# Substitutions in a minibinder directed at RsfS

The target is the ribosomal silencing factor RsfS from Bacillota.

Target sequence: MTPKEIALTAAAALDSKKGGDIKVLEITDLTTLVDYFVIATGTSNTQISALCGAVEEKLTAQGEEPLHREGYRDGTWVLLDYGSVAIHVFSEEAREFYSLERLWSDGKEVDLTGVLTKE

Starting binder sequence: SVIDYQKAQARPLYDMVARAFDEKKAKIAKKPKILRKLRRALNKLKRILKKAESGPATEKSLKTLLQSLFLLRIAIGRAAQ

Folding the sequences together gives this model.
Amino acid sequence: MTPKEIALTAAAALDSKKGGDIKVLEITDLTTLVDYFVIATGTSNTQISALCGAVEEKLTAQGEEPLHREGYRDGTWVLLDYGSVAIHVFSEEAREFYSLERLWSDGKEVDLTGVLTKE
Amino acid sequence: SVIDYQKAQARPLYDMVARAFDEKKAKIAKKPKILRKLRRALNKLKRILKKAESGPATEKSLKTLLQSLFLLRIAIGRAAQ
């Protein structure tokens, strides 16, 4: 899969489990380490875990496995590292504190029209 | 302010990255060139953090520090695989 395809597949998987405020940032021009961040909010550690599981399940079905995964802050921030794409699932409090969208605002927000359900 | 907000983020993020490095360094040590690169990067960011804590800092310098810490955390996790 291309990096963009991985990012959009992850966004759709997060949406399928009602992930909150899903964003995709293209940061290719800012660093060589990662091309895309995918960011979402879960309402509980249980939902954060379920959101991450949905992403892993969908990407494994497409032949993609993560390089690694890690939980930070007792599971209120989980990273799924697919190399070119890093998926971040936060609690609302952790998302507000780290403000990745603000921190990486020089990147390009990817249009998710047609990727997410509007309901 | 943005600078006050960024300063509040910087030390906790550094501490998280440094803890991760310490926890994973035995695994990373099997790749000694990578271990040295990550240690140097962490030490550089520590110096930058200390300067920001002890004197005037700009929004751009704090943004760069925070971005670098965030990316270093990812790099440490990859190196430990």
């Amino acid at each position: 899969m291309t990096p963009k395809e991985i990012a959009l597949t992850a966004a759709a998987a997060l949406d399928s489990k009602k992930g909150g405020d899903i964003k995709v940032l293209e940061i290719t021009d800012l660093t060589t380490l990662v091309d895309y961040f995918v960011i979402a909010t879960g309402t509980s550690n249980t939902q954060i875990s379920a959101l991450c599981g949905a992403v892993e399940e969908k990407l494994t079905a497409q032949g993609e496995e993560p390089l690694h995964r890690e939980g930070y802050r007792d599971g209120t921030w989980v990273l799924l590292d697919y190399g070119s794409v890093a998926i971040h699932v936060f609690s609302e409090e952790a998302r507000e504190f780290y403000s990745l969208e603000r921190l990486w605002s020089d990147g390009k927000e990817v249009d998710l029209t047609g990727v997410l359900t509007k309901e | 302010s943005v600078i006050d907000y960024q300063k509040a983020q910087a030390r906790p993020l550094y501490d998280m990255v440094a803890r991760a490095f310490d926890e994973k360094k035995a695994k990373i040590a099997k790749k000694p060139k990578i271990l040295r690169k990550l240690r140097r990067a962490l030490n550089k960011l520590k110096r930058i953090l200390k300067k920001a804590e002890s004197g005037p800092a700009t929004e751009k310098s704090l943004k760069t520090l925070l971005q670098s810490l965030f990316l270093l955390r990812i790099a440490i996790g990859r190196a430990a695989q």

All structures and effects on binding described here are computational predictions, not measurements.

## 1. Gln67Phe, Arg78Tyr and Gln81Asn

In binder helix 3, Gln67 touches target Leu103 and Trp104, while Arg78 forms a salt bridge with target Asp81 and hydrogen bonds to the target backbone at Leu33 and Gly83. The binder's terminal Gln81 rests on target His68.

The triple variant is predicted to be a far weaker binder than the parent sequence, which is kept. It has no reliable modelled pose. Lost polar contacts may be responsible, but no single substitution can be blamed.

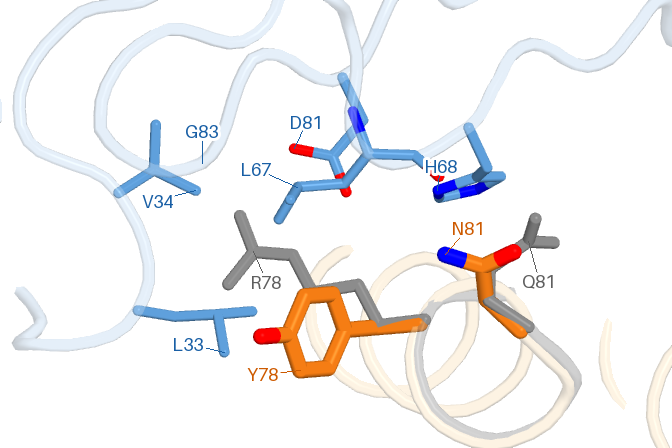
Arg78Tyr and Gln81Asn overlaid on the parent pose near target Leu33, His68 and Asp81, with old side chains gray, new ones orange and target residues blue. Here and below, any dashes link polar atoms that lie close in one sampled model; a bond that most other predictions lack is treated as absent in the text.

## 2. Glu23Arg

Glu23, in binder helix 1, has no stable contact with the target. Reversing its charge is predicted to be neutral for binding, and the parent sequence stands. Arg23 finds no stable partner either, which probably explains the tolerance.

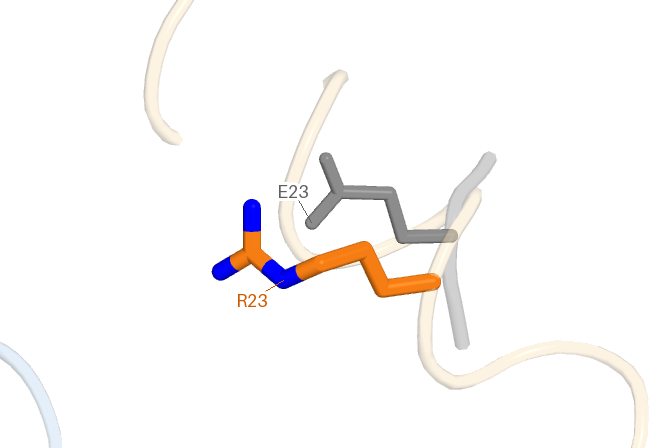
Glu23Arg, with no target residue near enough to draw.

## 3. Met16Trp

Met16, in binder helix 1, lies against target Tyr72 and Trp77. Met16Trp reduces predicted binding and is discarded. The indole still meets Trp77, but both it and binder Arg73 lose target Tyr72, suggesting that a rigid ring fits less well than flexible methionine.

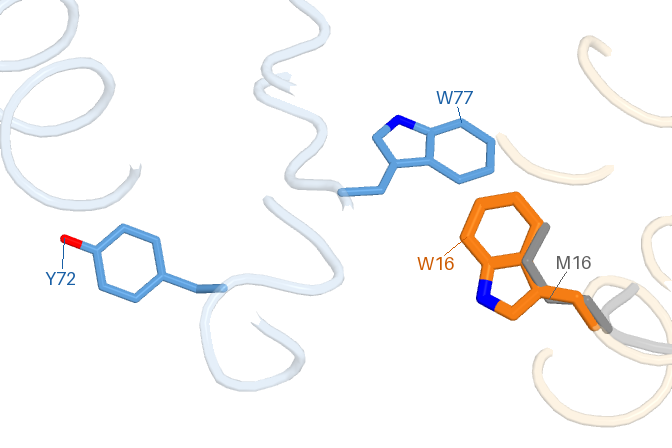
Met16Trp beside target Tyr72 and Trp77.

## 4. Arg78Tyr

Binder Arg78, which bonds to target Asp81, Leu33 and Gly83, is now replaced alone. Here Arg78Tyr sharply lowers computed binding and is not retained. The variant cannot be placed on the target with confidence. Tyrosine presumably cannot reproduce the charge and multiple hydrogen bond donors of arginine, a loss that could by itself account for variant 1.

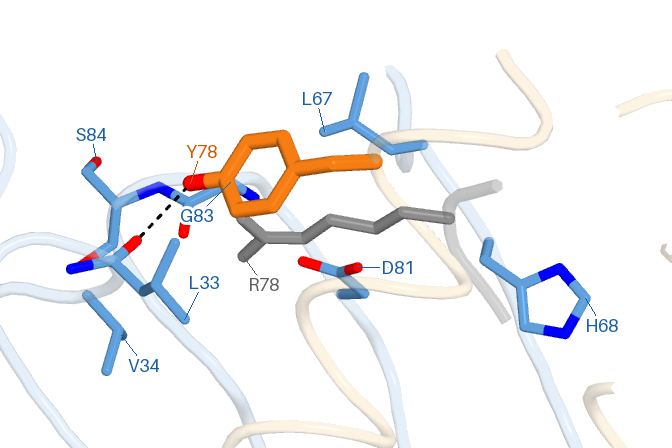
Arg78Tyr among target Leu33, Leu67, Asp81 and Gly83.

## 5. Gly77Leu

Gly77, in binder helix 3, only grazes target His68 and Glu70. The Gly77Leu form is predicted to perform on a par with the parent sequence, which is kept. Leucine packs against both residues, but binder Arg73 loses its salt bridge to target Glu70, so gain and loss may cancel.

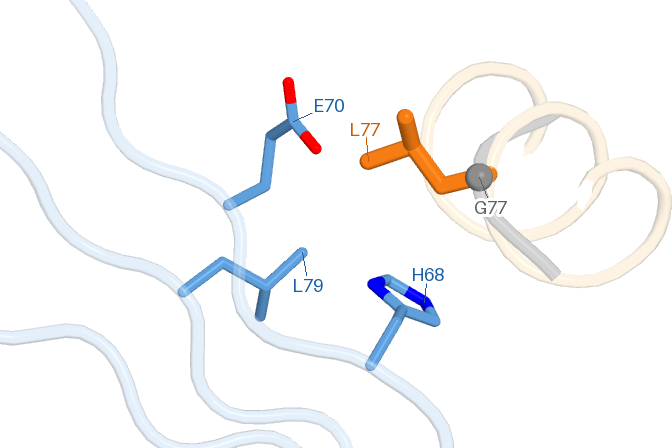
Gly77Leu near target His68, Glu70 and Leu79.

## 6. Pro12His, Glu23Arg and Arg36Lys

Pro12, in binder helix 1, scarcely reaches target Phe97. Binder Glu23 and Arg36, the latter in helix 2, make no lasting target contact. Predicted binding after these substitutions is better than that of the parent sequence, and all three are carried forward.

His12 packs against target Phe97, and binder Leu13 gains target Trp77 and Tyr98, while Arg23 and Lys36 remain unengaged. Replacing a helical proline with a longer side chain is a plausible cause, although no variant isolates it.

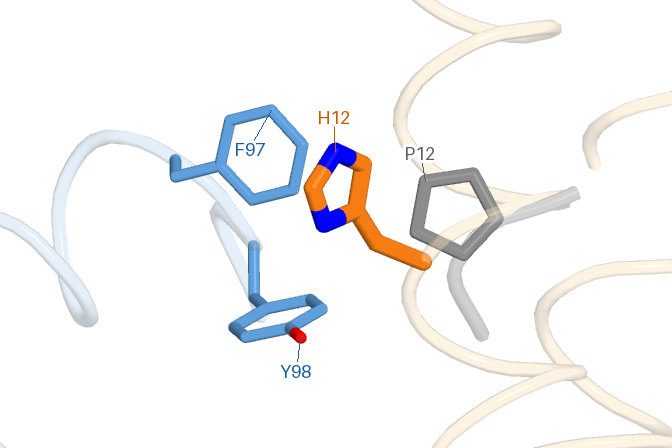
Pro12His beside target Phe97 and Tyr98.

## 7. Lys63Arg, Gln67Ile and Arg78Met

Along binder helix 3, Lys63 pairs with target Asp106, Gln67 hydrogen bonds to the backbone of target Leu103, and Arg78 pairs with target Asp81. This variant is modelled as a much weaker binder than the parent sequence and is dropped. No dependable pose emerges. Removing the charge at position 78 is a likely cause, though the other substitutions may contribute.

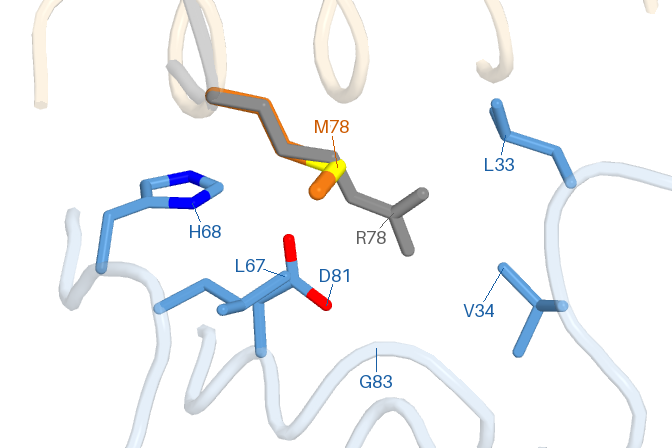
Arg78Met overlaid on the parent pose near target Leu33, Asp81 and Gly83.

## 8. Arg47Lys

Arg47, in binder helix 2, has no persistent target contact. Arg47Lys is predicted to be neutral for binding and is not adopted. Lysine keeps the charge and likewise engages nothing on the target, consistent with an unchanged interface.

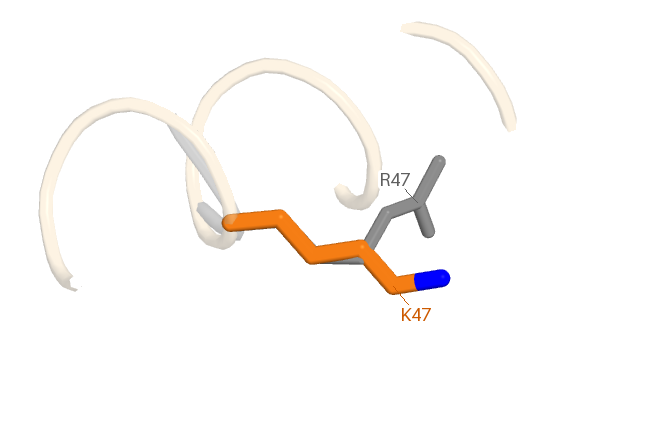
Arg47Lys, with no target residue within drawing range.

## 9. Leu13Phe, Leu66Ala and Arg78Glu

Leu13, in binder helix 1, touches target Trp77 and Tyr98. In helix 3, Leu66 touches target Leu103 and Arg78 pairs with target Asp81. Together the substitutions greatly reduce predicted binding, and none is kept.

Phe13 adds a contact with target Leu103, which Ala66 still reaches. Glu78, however, loses the backbone hydrogen bonds and places a negative charge beside target Asp81. These changes at position 78 probably dominate, although their effect is not isolated.

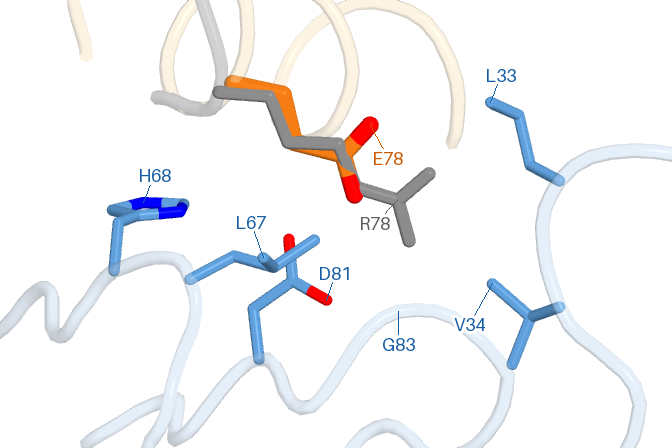
Arg78Glu near target Leu33, Asp81 and Gly83.

## 10. Gly77Tyr

Binder Gly77 makes only marginal contact with target His68 and Glu70. Here Gly77Tyr lowers predicted binding, so glycine stays. The ring packs against both residues, but binder Arg78 loses its packing against target Leu67 and Asp81. Since leucine is tolerated, the larger tyrosine may be crowding this neighbouring arginine.

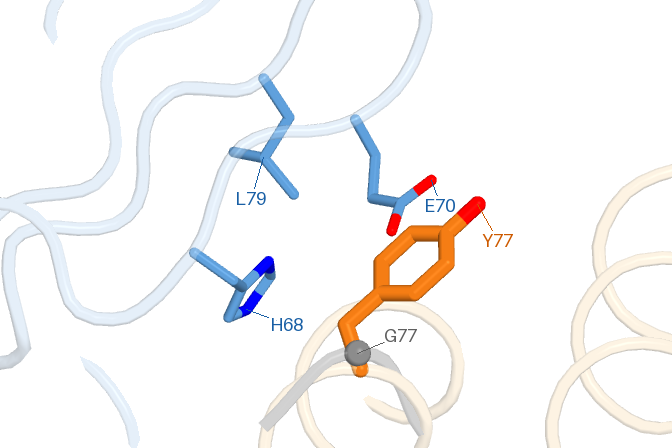
Gly77Tyr near target His68, Glu70 and Leu79.

## 11. Tyr5Phe, Leu13Phe and Ile74Met

In binder helix 1, Tyr5 touches target Phe97, and Leu13 touches target Trp77 and Tyr98. Ile74, in helix 3, rests on target Leu33. The substituted form is predicted to perform worse than the parent sequence and is set aside.

Both phenylalanines keep the earlier partners and Met74 adds target Val34, while binder Arg73 shifts from target Trp77 to Tyr72. These contacts do not clearly explain the decline.

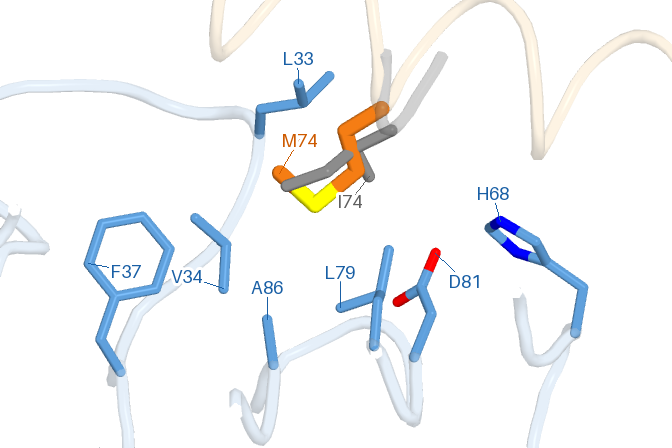
Ile74Met among target Leu33, Val34, Phe37 and Leu79.

## 12. Ala20Ile

Ala20, in binder helix 1, just brushes target Glu70. Computed binding after Ala20Ile is better than that of the parent sequence, and the variant becomes the new parent.

Ile20 packs against target Glu70. Binder Arg23 now forms a salt bridge with that glutamate, despite lying against the like-charged target Arg73. The larger side chain appears to fill a gap and help bring the previously idle arginine into the interface.

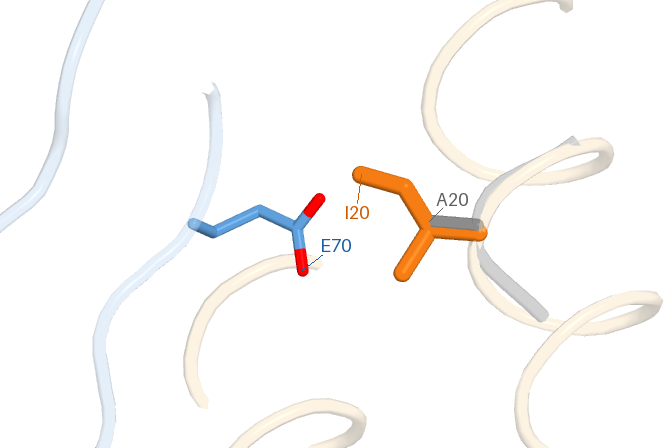
Ala20Ile beside target Glu70.

## 13. Gln9Met

Gln9, in binder helix 1, lies against target Phe97 and hydrogen bonds to its backbone. The Gln9Met variant is expected to be a far weaker binder than the parent sequence and is rejected. Methionine touches target Phe97 and Tyr98 but lacks the hydrogen bond, and binder Leu13 loses Tyr98. Nonpolar packing apparently cannot replace the amide.

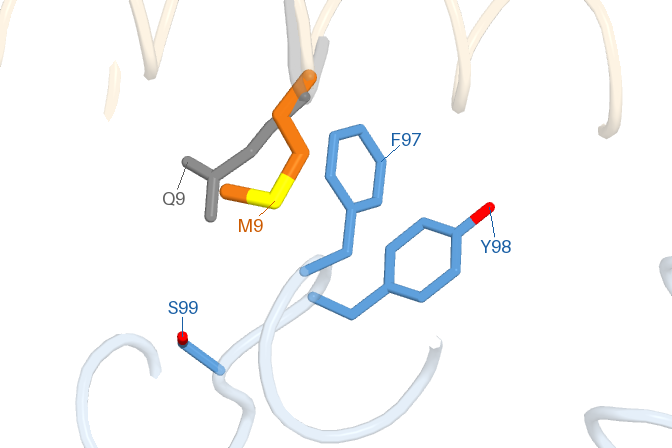
Gln9Met near target Phe97, Tyr98 and Ser99.

## 14. Leu13Arg

Binder Leu13 sits against the rings of target Trp77 and Tyr98. Leu13Arg is predicted to be strongly detrimental to binding, so leucine is retained. Arginine keeps only Tyr98, and binder Ile20 and Arg23 both lose their contacts with target Glu70. A charge probably suits this aromatic patch poorly and unsettles helix 1 further along.

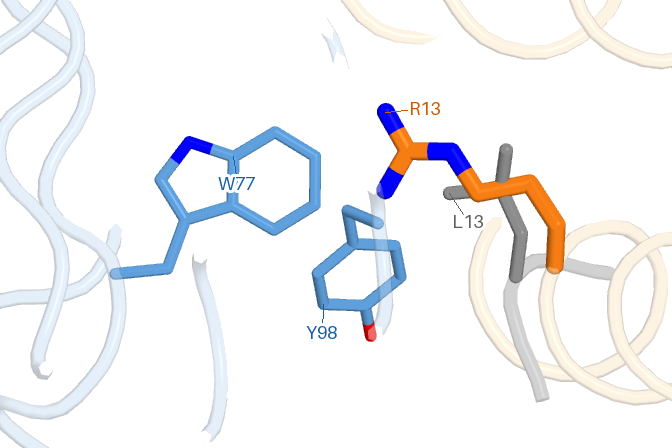
Leu13Arg beside target Trp77 and Tyr98.

## 15. Phe70Val

Phe70, in binder helix 3, contacts target Phe37, Trp77, His88, Leu100 and Trp104. Phe70Val boosts predicted binding and is carried forward.

Valine retains only Trp104, while binder Ile74 gains target Leu79. The smaller residue may let the helix settle more comfortably, but the contacts alone do not explain the gain.

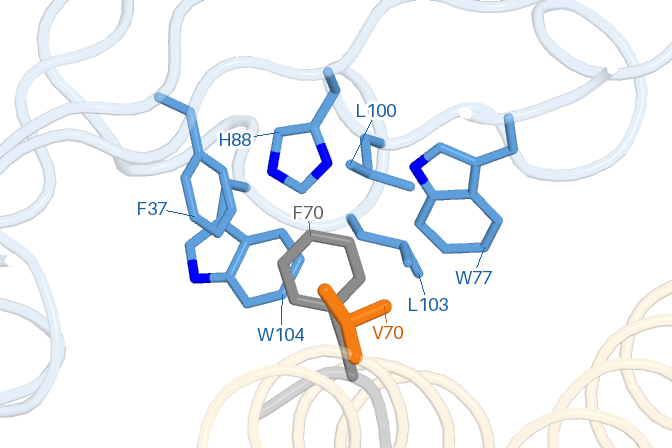
Phe70Val among target Phe37, Trp77, His88, Leu100 and Trp104.

## 16. His12Leu

His12, in binder helix 1, rests on target Phe97. Here His12Leu keeps modelled binding steady, and histidine remains. Leucine meets the same ring, suggesting that packing matters more at this position than the chemistry of the imidazole.

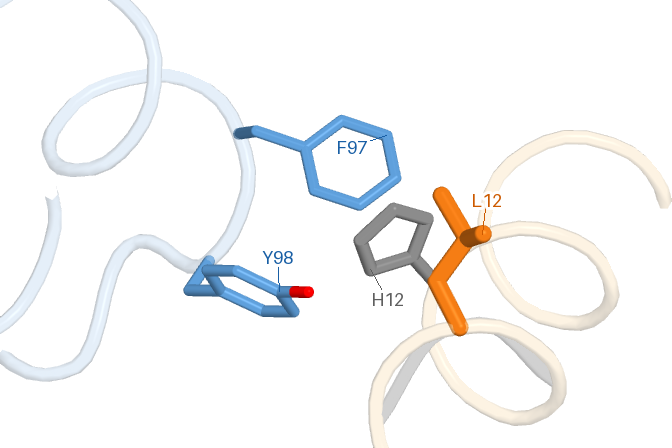
His12Leu beside target Phe97 and Tyr98.

## The resulting design and the preferences of RsfS

The best design is variant 15, which carries Pro12His, Ala20Ile, Glu23Arg, Arg36Lys and Phe70Val. It is predicted to bind far better than the starting sequence, and its interface is modelled with confidence.

Final binder sequence: SVIDYQKAQARHLYDMVARIFDRKKAKIAKKPKILKKLRRALNKLKRILKKAESGPATEKSLKTLLQSLVLLRIAIGRAAQ

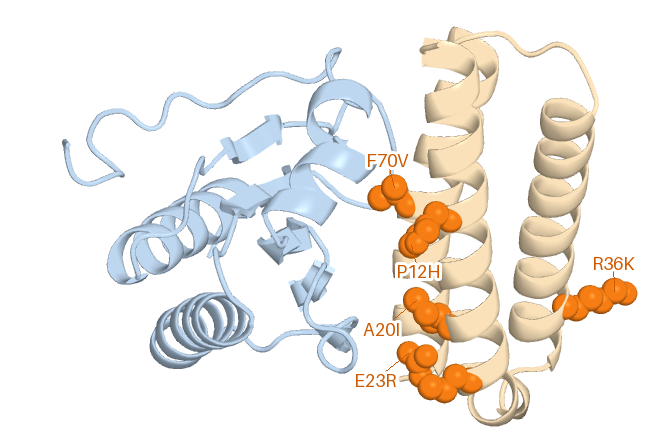
The final complex, with the target pale blue, the binder pale orange and side chains that differ from the start as orange spheres.

The predictions favor an interface carried by binder helices 1 and 3 and anchored by polar side chains. Arg78 engages target Asp81 and the nearby backbone, while Gln9 bonds to the backbone of target Phe97. Every variant lacking either residue is predicted to bind far worse.

Between these anchors, the predictions favor moderately sized nonpolar residues on the binder: Leu13 against target Trp77 and Tyr98, Ile20 against target Glu70, and valine rather than phenylalanine at position 70, against target Trp104. Binder Arg23 and Lys24 complement the charge of target Glu70, and position 12 accepts histidine or leucine.

They disfavor arginine at binder position 13, tryptophan at 16 and tyrosine at 77. Added contact alone is a poor guide on this surface, so a larger side chain is most promising where it leaves the anchors and neighbouring packing intact.